# Minibinder mutants against an Actinomycetes RNA-binding protein

The target was an RNA-binding protein from Actinomycetes.

Target sequence: MNDYSWPAHGDRLAERAAQCWPDTLSTLPIGSRVTGEVIGRRRFGVFVRINEAPGAMGLAELTSMPRDATLPAVGTAVQGTVIEHAAHNHQVRLRLLPR

Starting binder sequence: SEAAEKLLRLVRAAKGVVGSPESKKAMERVVQIYGKDRSKFDDYDWEEILELAEKMDEADMEHFIKALEKQDDDYGDAAAQVVRSVLDLAIAAQ

Backbone model:
Amino acid sequence: MNDYSWPAHGDRLAERAAQCWPDTLSTLPIGSRVTGEVIGRRRFGVFVRINEAPGAMGLAELTSMPRDATLPAVGTAVQGTVIEHAAHNHQVRLRLLPR
Amino acid sequence: SEAAEKLLRLVRAAKGVVGSPESKKAMERVVQIYGKDRSKFDDYDWEEILELAEKMDEADMEHFIKALEKQDDDYGDAAAQVVRSVLDLAIAAQ
Repeated sequence: MNDYSWPAHGDRLAERAAQCWPDTLSTLPIGSRVTGEVIGRRRFGVFVRINEAPGAMGLAELTSMPRDATLPAVGTAVQGTVIEHAAHNHQVRLRLLPR
Repeated sequence: SEAAEKLLRLVRAAKGVVGSPESKKAMERVVQIYGKDRSKFDDYDWEEILELAEKMDEADMEHFIKALEKQDDDYGDAAAQVVRSVLDLAIAAQ
């Protein structure tokens, strides 16, 4: 039942995230509230397209969730806060708000 | 790191661990990843943990999950869930 997938067109998304990184840092400071959609789901977390910065790559890892949390399915609308800028791979780390 | 050393001691002390050398090596490699600088932890590290868990014997996975949960930190809990997802699939495939 648990469908896991990487984001579609992941190489292009990663390239765009790198290109947009300076804009992402200025647009999405730590603590920012964001809205978005789950575009990939792995055992370790969900990848999120962030409406406020469409070039960015969001990731909400299990590390920012309660124990035994259920990861949202691809296509799910989510809200979250920015908790970290992972400069080494140009990812915006999110803590998702409860639905 | 201190977290990695604590985890390794728990893994080595676990009763009933009779897994293959490959299984034990996989567990020790996950311990090394677990001890990595958190600020540089990424999806490649998570995927390596997943791949290593697939090399573990089921009994070793069960003991390793318990050891990870005893770390009482977010990364230990997350890694335990990743390994448990592999264990659940292995059991279902039997």

All structures and binding outcomes described here were computed, and none was measured.

## 1. Tyr75Trp/Ala78Gly

Tyr75Trp/Ala78Gly in the binder was expected to lower affinity for the target, so the starting sequence remained the working design. In binder helix 5, Tyr75 had rested against target Thr63, and Ala78 against target Leu62 and Thr63. The mutant could not be placed reliably on the target. Glycine may have removed a useful methyl group and loosened the helix, or tryptophan may have been too bulky.

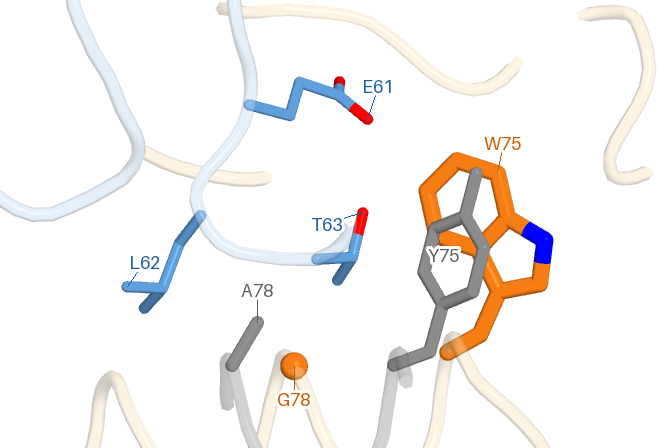
Tyr75Trp/Ala78Gly with target Glu61, Leu62 and Thr63, with old side chains in gray, new ones in orange and target residues in blue. Each close-up shows one of several predicted models, with close polar atoms joined by dashes; a bond that most other predictions lack is treated as absent in the text.

## 2. Ser85Glu

Scoring Ser85Glu suggested much poorer binding to the target in the model, and the replacement was dropped. Binder Ser85, in helix 5, had lain against target Arg43 and hydrogen-bonded to it. Although glutamate can pair with arginine, no dependable complex was obtained. This close approach probably left room only for a small side chain.

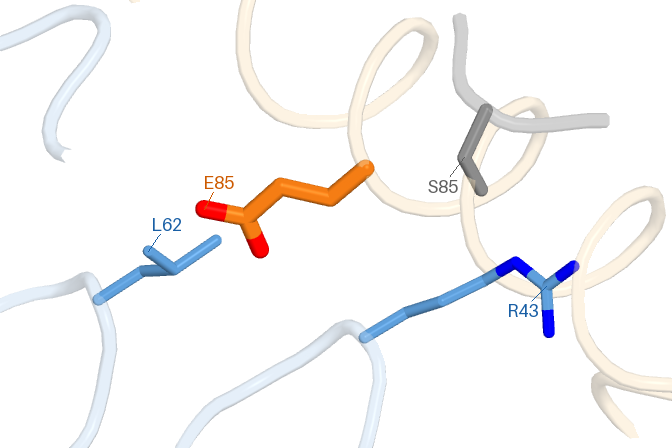
Ser85Glu superimposed on the earlier design's pose, with target Arg43 and Leu62.

## 3. Leu89Trp

In this binder, Leu89Trp was predicted to reduce binding sharply, and it was not kept. Leu89, further along binder helix 5, had only grazed target Arg43. The mutant's position on the target was uncertain, but a large indole ring may have been hard to accommodate beside that arginine.

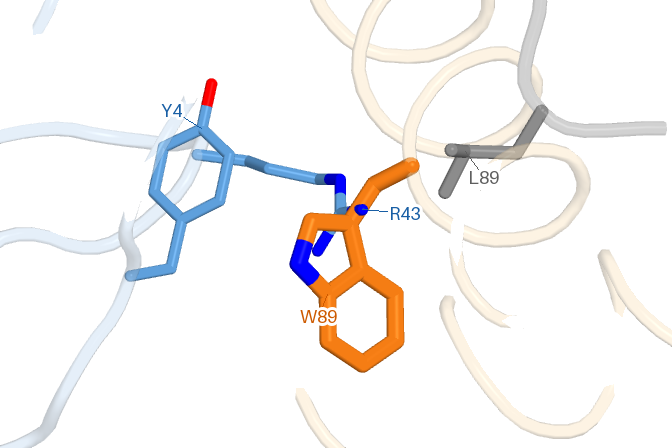
Leu89Trp overlaid on the earlier design's pose, with target Tyr4 and Arg43.

## 4. Leu89Asp

Leu89Asp in the binder was expected to raise affinity for the target greatly, and this mutant became the working design. Where leucine had made marginal contact with target Arg43, aspartate formed a salt bridge. The gain most likely came from giving the positive guanidinium group a negative partner, which neither leucine nor tryptophan could supply.

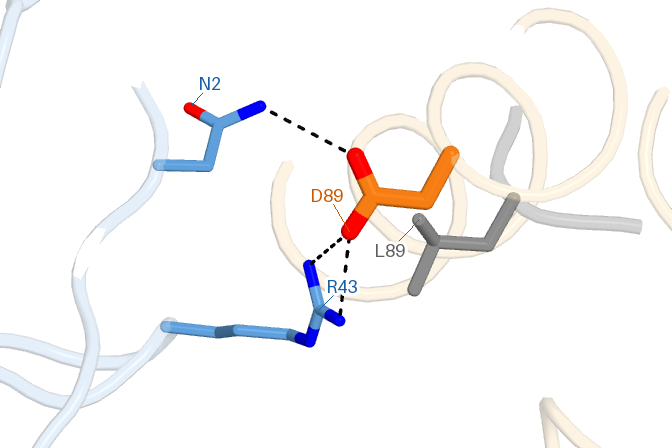
Leu89Asp with target Asn2 and Arg43.

## 5. Lys40Leu/Tyr75Arg

Scoring Lys40Leu/Tyr75Arg pointed to much poorer predicted binding, and both replacements were discarded. Binder Lys40, in a loop, had brushed target His88, while binder Tyr75 had leaned on target Thr63. No reliable complex emerged. As with Tyr75Trp/Ala78Gly, losing the tyrosine may have mattered, although in each case the accompanying replacement could have been responsible.

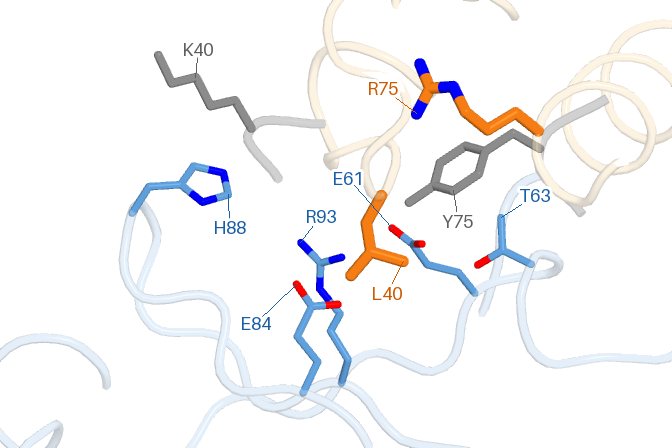
Lys40Leu/Tyr75Arg superimposed on the earlier design's pose, with target Glu61, Thr63, Glu84, His88 and Arg93.

## 6. Asp42Ser

In this binder, Asp42Ser was predicted to reduce binding severely, so aspartate was retained. Binder Asp42, in the loop before helix 3, had hydrogen-bonded to target His88, whereas serine made only glancing contact with target His88 and Asn89. The shorter, neutral side chain apparently could not reproduce the carboxylate's bond, which suggested that this bond helped anchor the loop.

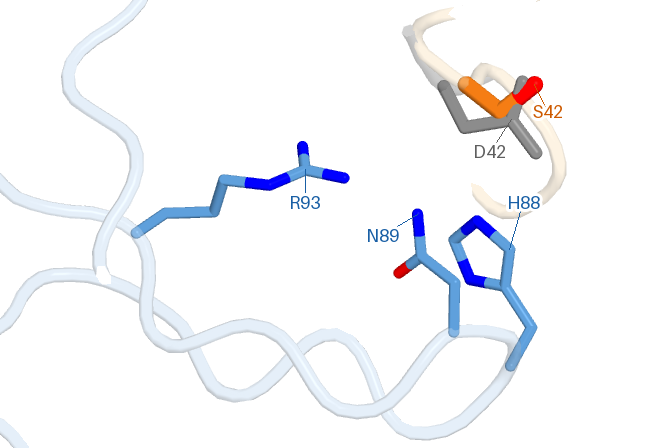
Asp42Ser with target His88, Asn89 and Arg93.

## 7. Glu69Asp

Glu69Asp in the binder was expected to leave affinity for the target essentially intact, and the working design was unchanged. Glu69, in binder helix 4, had lain against target Arg67, and aspartate formed a salt bridge with it. The contacts did not explain why this new ion pair brought no clear benefit.

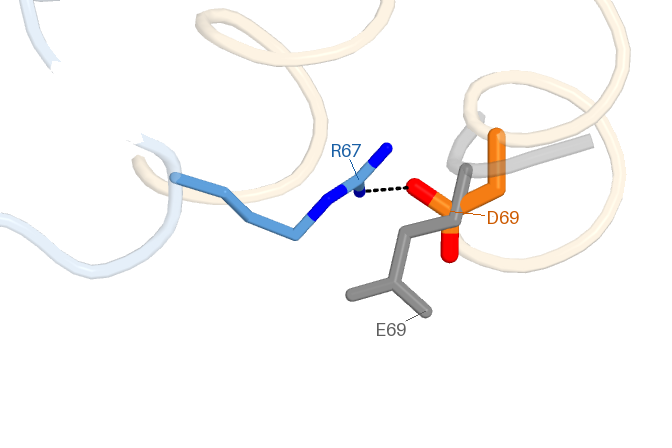
Glu69Asp with target Arg67.

## 8. Glu69Tyr/Asp89Val

Scoring Glu69Tyr/Asp89Val suggested far poorer modelled binding, and the mutant was set aside. It removed acidic binder residues that had faced target arginines: Glu69 beside Arg67, and Asp89 bridged to Arg43. Its own contacts could not be established. Valine cannot form a salt bridge, making the loss of Asp89 a plausible cause, though the tyrosine may have contributed.

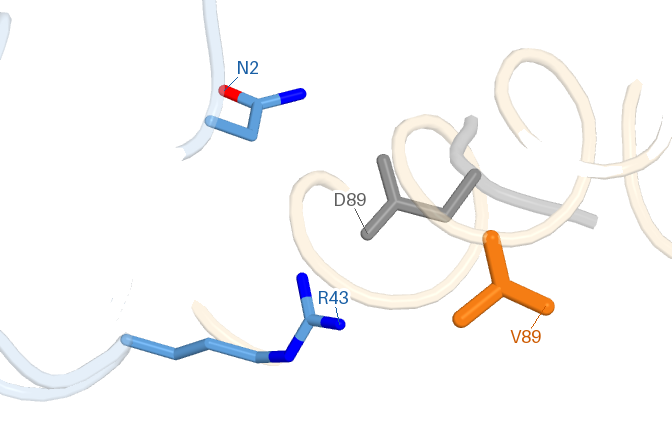
Asp89Val overlaid on the earlier design's pose, with target Asn2 and Arg43.

## 9. Leu50Arg/Asp89Glu

In this binder, Leu50Arg/Asp89Glu was predicted to reduce binding greatly, and neither replacement was kept. Leu50, in binder helix 3, had rested against target Arg43. Arginine preserved that contact but brought a positive charge close to target Arg42 and Arg43. Binder Glu89 maintained the salt bridge to Arg43, while binder Gln81 lost its hydrogen bond to the backbone of target Ala69. Repulsion at position 50 seemed the likeliest explanation, although a cost from the longer acid at 89 was not excluded.

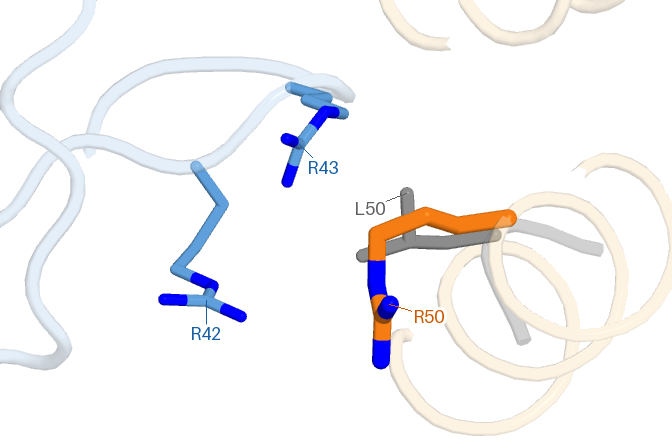
Leu50Arg with target Arg42 and Arg43.

## 10. Asp89Tyr

Asp89Tyr in the binder was expected to lower affinity for the target steeply, and Asp89 stayed. The replacement removed the charge that had paired with target Arg43, and the mutant had no well-defined placement. Together with the leucine and tryptophan results, this suggested that the site favored a compact acid over a hydrophobic or aromatic group.

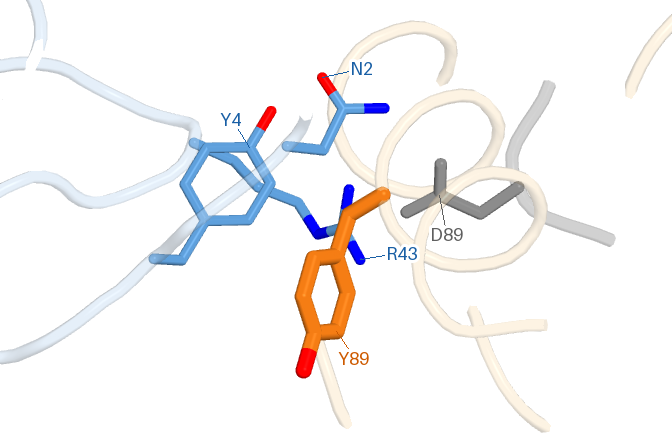
Asp89Tyr superimposed on the earlier design's pose, with target Asn2, Tyr4 and Arg43.

## 11. Ser39Asn/Phe41Ser

Scoring Ser39Asn/Phe41Ser indicated much poorer predicted binding, and the pair was rejected. Both binder loop residues had lightly touched target His88, and Phe41 had also skimmed target Arg93. The mutant gave no trustworthy complex. Such slight contacts did not account for so large an effect, but the replacements may have reshaped the loop that presented binder Asp42.

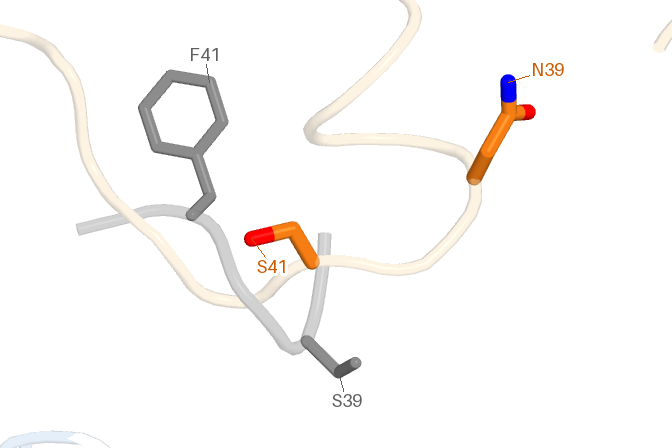
Ser39Asn/Phe41Ser overlaid on the earlier design's pose, with no target residue near enough to be drawn.

## 12. Asp43Leu/Gln81Arg

In this binder, Asp43Leu/Gln81Arg was computed to reduce binding strongly, and it was not carried forward. Asp43, in binder helix 3, had nestled against target Trp6, Phe44 and Phe47 while hydrogen-bonding to target Asn89 and Gln91. Leucine kept the aromatic contacts but lost the hydrogen bonds. In helix 5, binder Arg81 preserved glutamine's contact with target Leu62 and its bond to the Ala69 backbone, and added a bond to the backbone of target Arg67. The lost polar contacts at 43 were therefore the more evident, though unproven, cause.

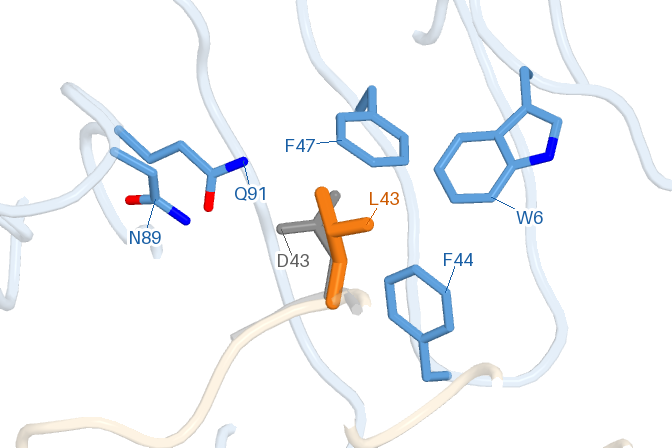
Asp43Leu with target Trp6, Phe44, Phe47, Asn89 and Gln91.

## 13. Ser39Ala/Asp43His

Ser39Ala/Asp43His in the binder was expected to leave affinity roughly intact, and the working design stood. Binder Ala39 made no persistent contact where serine had grazed target His88. Binder His43 still met target Trp6, Phe44 and Phe47, and kept the hydrogen bond to target Gln91 but not that to Asn89. Unless the replacements offset each other, position 43 appeared to depend more on hydrogen bonding than on negative charge.

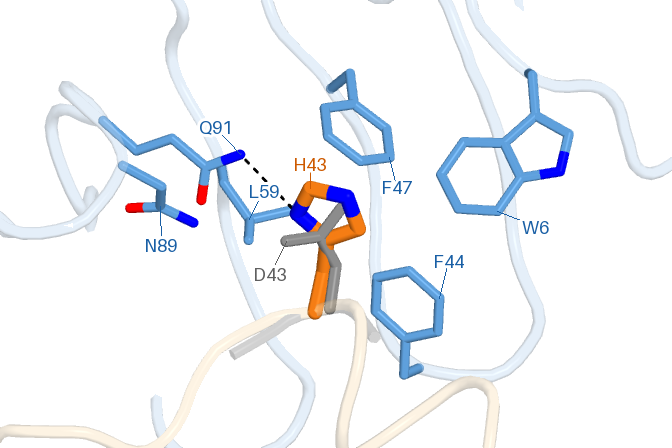
Asp43His with target Trp6, Phe44, Phe47, Leu59, Asn89 and Gln91.

## 14. Glu47Asp/Asp74Ala

Scoring Glu47Asp/Asp74Ala suggested better modelled binding, and both replacements entered the working design. In helix 3, binder Asp47 kept glutamate's salt bridge to target Arg42 and its contact with Trp6, but no longer reached Phe44. In helix 5, binder Ala74 lay against target Thr63, as aspartate had. Binder Gln81 gained contact with target Arg67 and lost its bond to the Ala69 backbone. The shorter acid may have fitted better, or alanine may have stabilized the helix and avoided partly burying a charge; the effects were not separated.

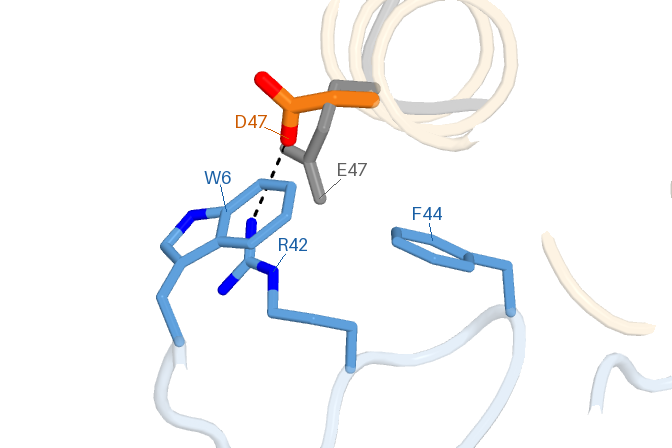
Glu47Asp with target Trp6, Arg42 and Phe44.

## 15. Leu50Glu

In this binder, Leu50Glu was predicted to boost binding, and it joined the working design. Glutamate retained leucine's contact with target Arg43 and added salt bridges to target Arg42 and Arg43. Binder Val82 also came against Arg43, and binder Ser85 gained hydrogen bonds to target Tyr4 and, through its own backbone, to Arg43. Charge complementarity probably drove the gain, consistent with the poor result for the mutant carrying arginine here.

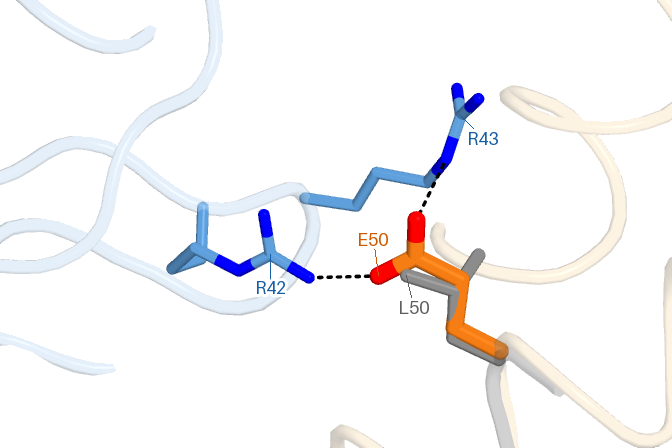
Leu50Glu with target Arg42 and Arg43.

## 16. Phe41Leu

Phe41Leu in the binder was expected to lower affinity for the target, so phenylalanine was kept. Leucine retained a faint contact with target Arg93 but not with His88, and neighboring binder Asp42 lost its hydrogen bond to His88. The aromatic ring may thus have acted indirectly by holding the loop in position, which would also fit the result for Ser39Asn/Phe41Ser.

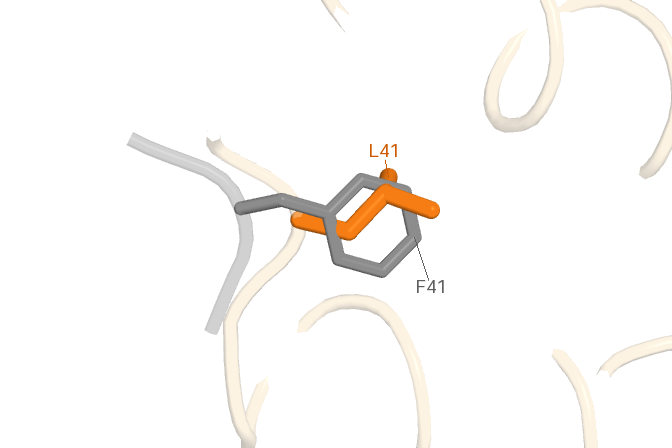
Phe41Leu, with no target residue close enough to be shown.

## 17. Asp47Asn

Scoring Asp47Asn suggested largely unchanged predicted binding, and the working design kept aspartate. Binder Asn47 still touched target Trp6 but lacked the salt bridge to target Arg42, and binder Gln81 lost contact with target Arg67. The charge at 47 seemed dispensable, possibly because binder Glu50 also paired with Arg42.

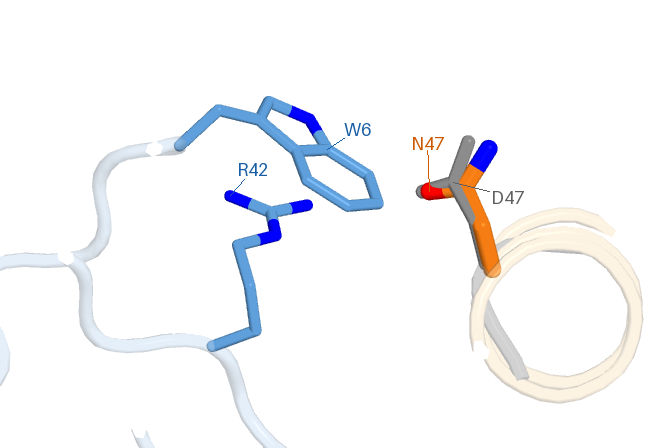
Asp47Asn with target Trp6 and Arg42.

## Final design and target preferences

The best design carried Glu47Asp/Leu50Glu/Asp74Ala/Leu89Asp. It was predicted to bind far better than the starting binder, and its interface was modelled with confidence.

Final binder sequence: SEAAEKLLRLVRAAKGVVGSPESKKAMERVVQIYGKDRSKFDDYDWDEIEELAEKMDEADMEHFIKALEKQDDAYGDAAAQVVRSVLDDAIAAQ

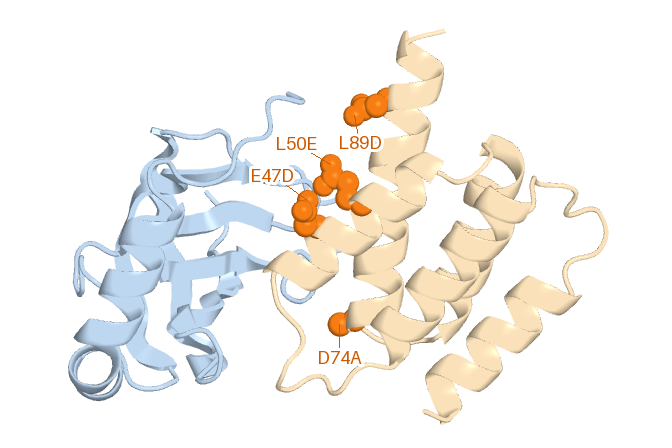
The whole final complex, with the target in pale blue, the binder in pale orange and side chains that differ from the start as orange spheres.

Binder helices 3 and 5 and the loop before helix 3 carried the interface. The predictions most clearly favored acids facing the target's adjacent arginines: glutamate at binder position 50 for Arg42 and Arg43, and aspartate at 89 for Arg43. Not every salt bridge helped, since a neutral amide served about as well at 47 and a new ion pair at 69 made little difference. At 85, close against Arg43, small polar serine was strongly preferred to glutamate.

The predictions also favored binder Asp42 for bonding to target His88, with Phe41 apparently supporting it, and probably a hydrogen-bonding side chain at 43 able to reach target Gln91. Binder Ala74, Tyr75, Ala78 and Gln81 covered target Leu62 and Thr63, although none was varied alone. Binder Trp46 lay against target Phe44 and Thr63 and bonded to Glu61, binder Asp77 paired with target Arg67, and binder Val82 and Val86 touched target Arg43, but alternatives at these positions were untested.

The predictions disfavored large aromatic residues at binder position 89, glutamate at 85, serine at 42 and a smaller side chain at 41. On the weaker evidence of paired replacements, they also argued against positive charge at 50, a purely hydrophobic residue at 43, and disturbing Tyr75 or Ala78.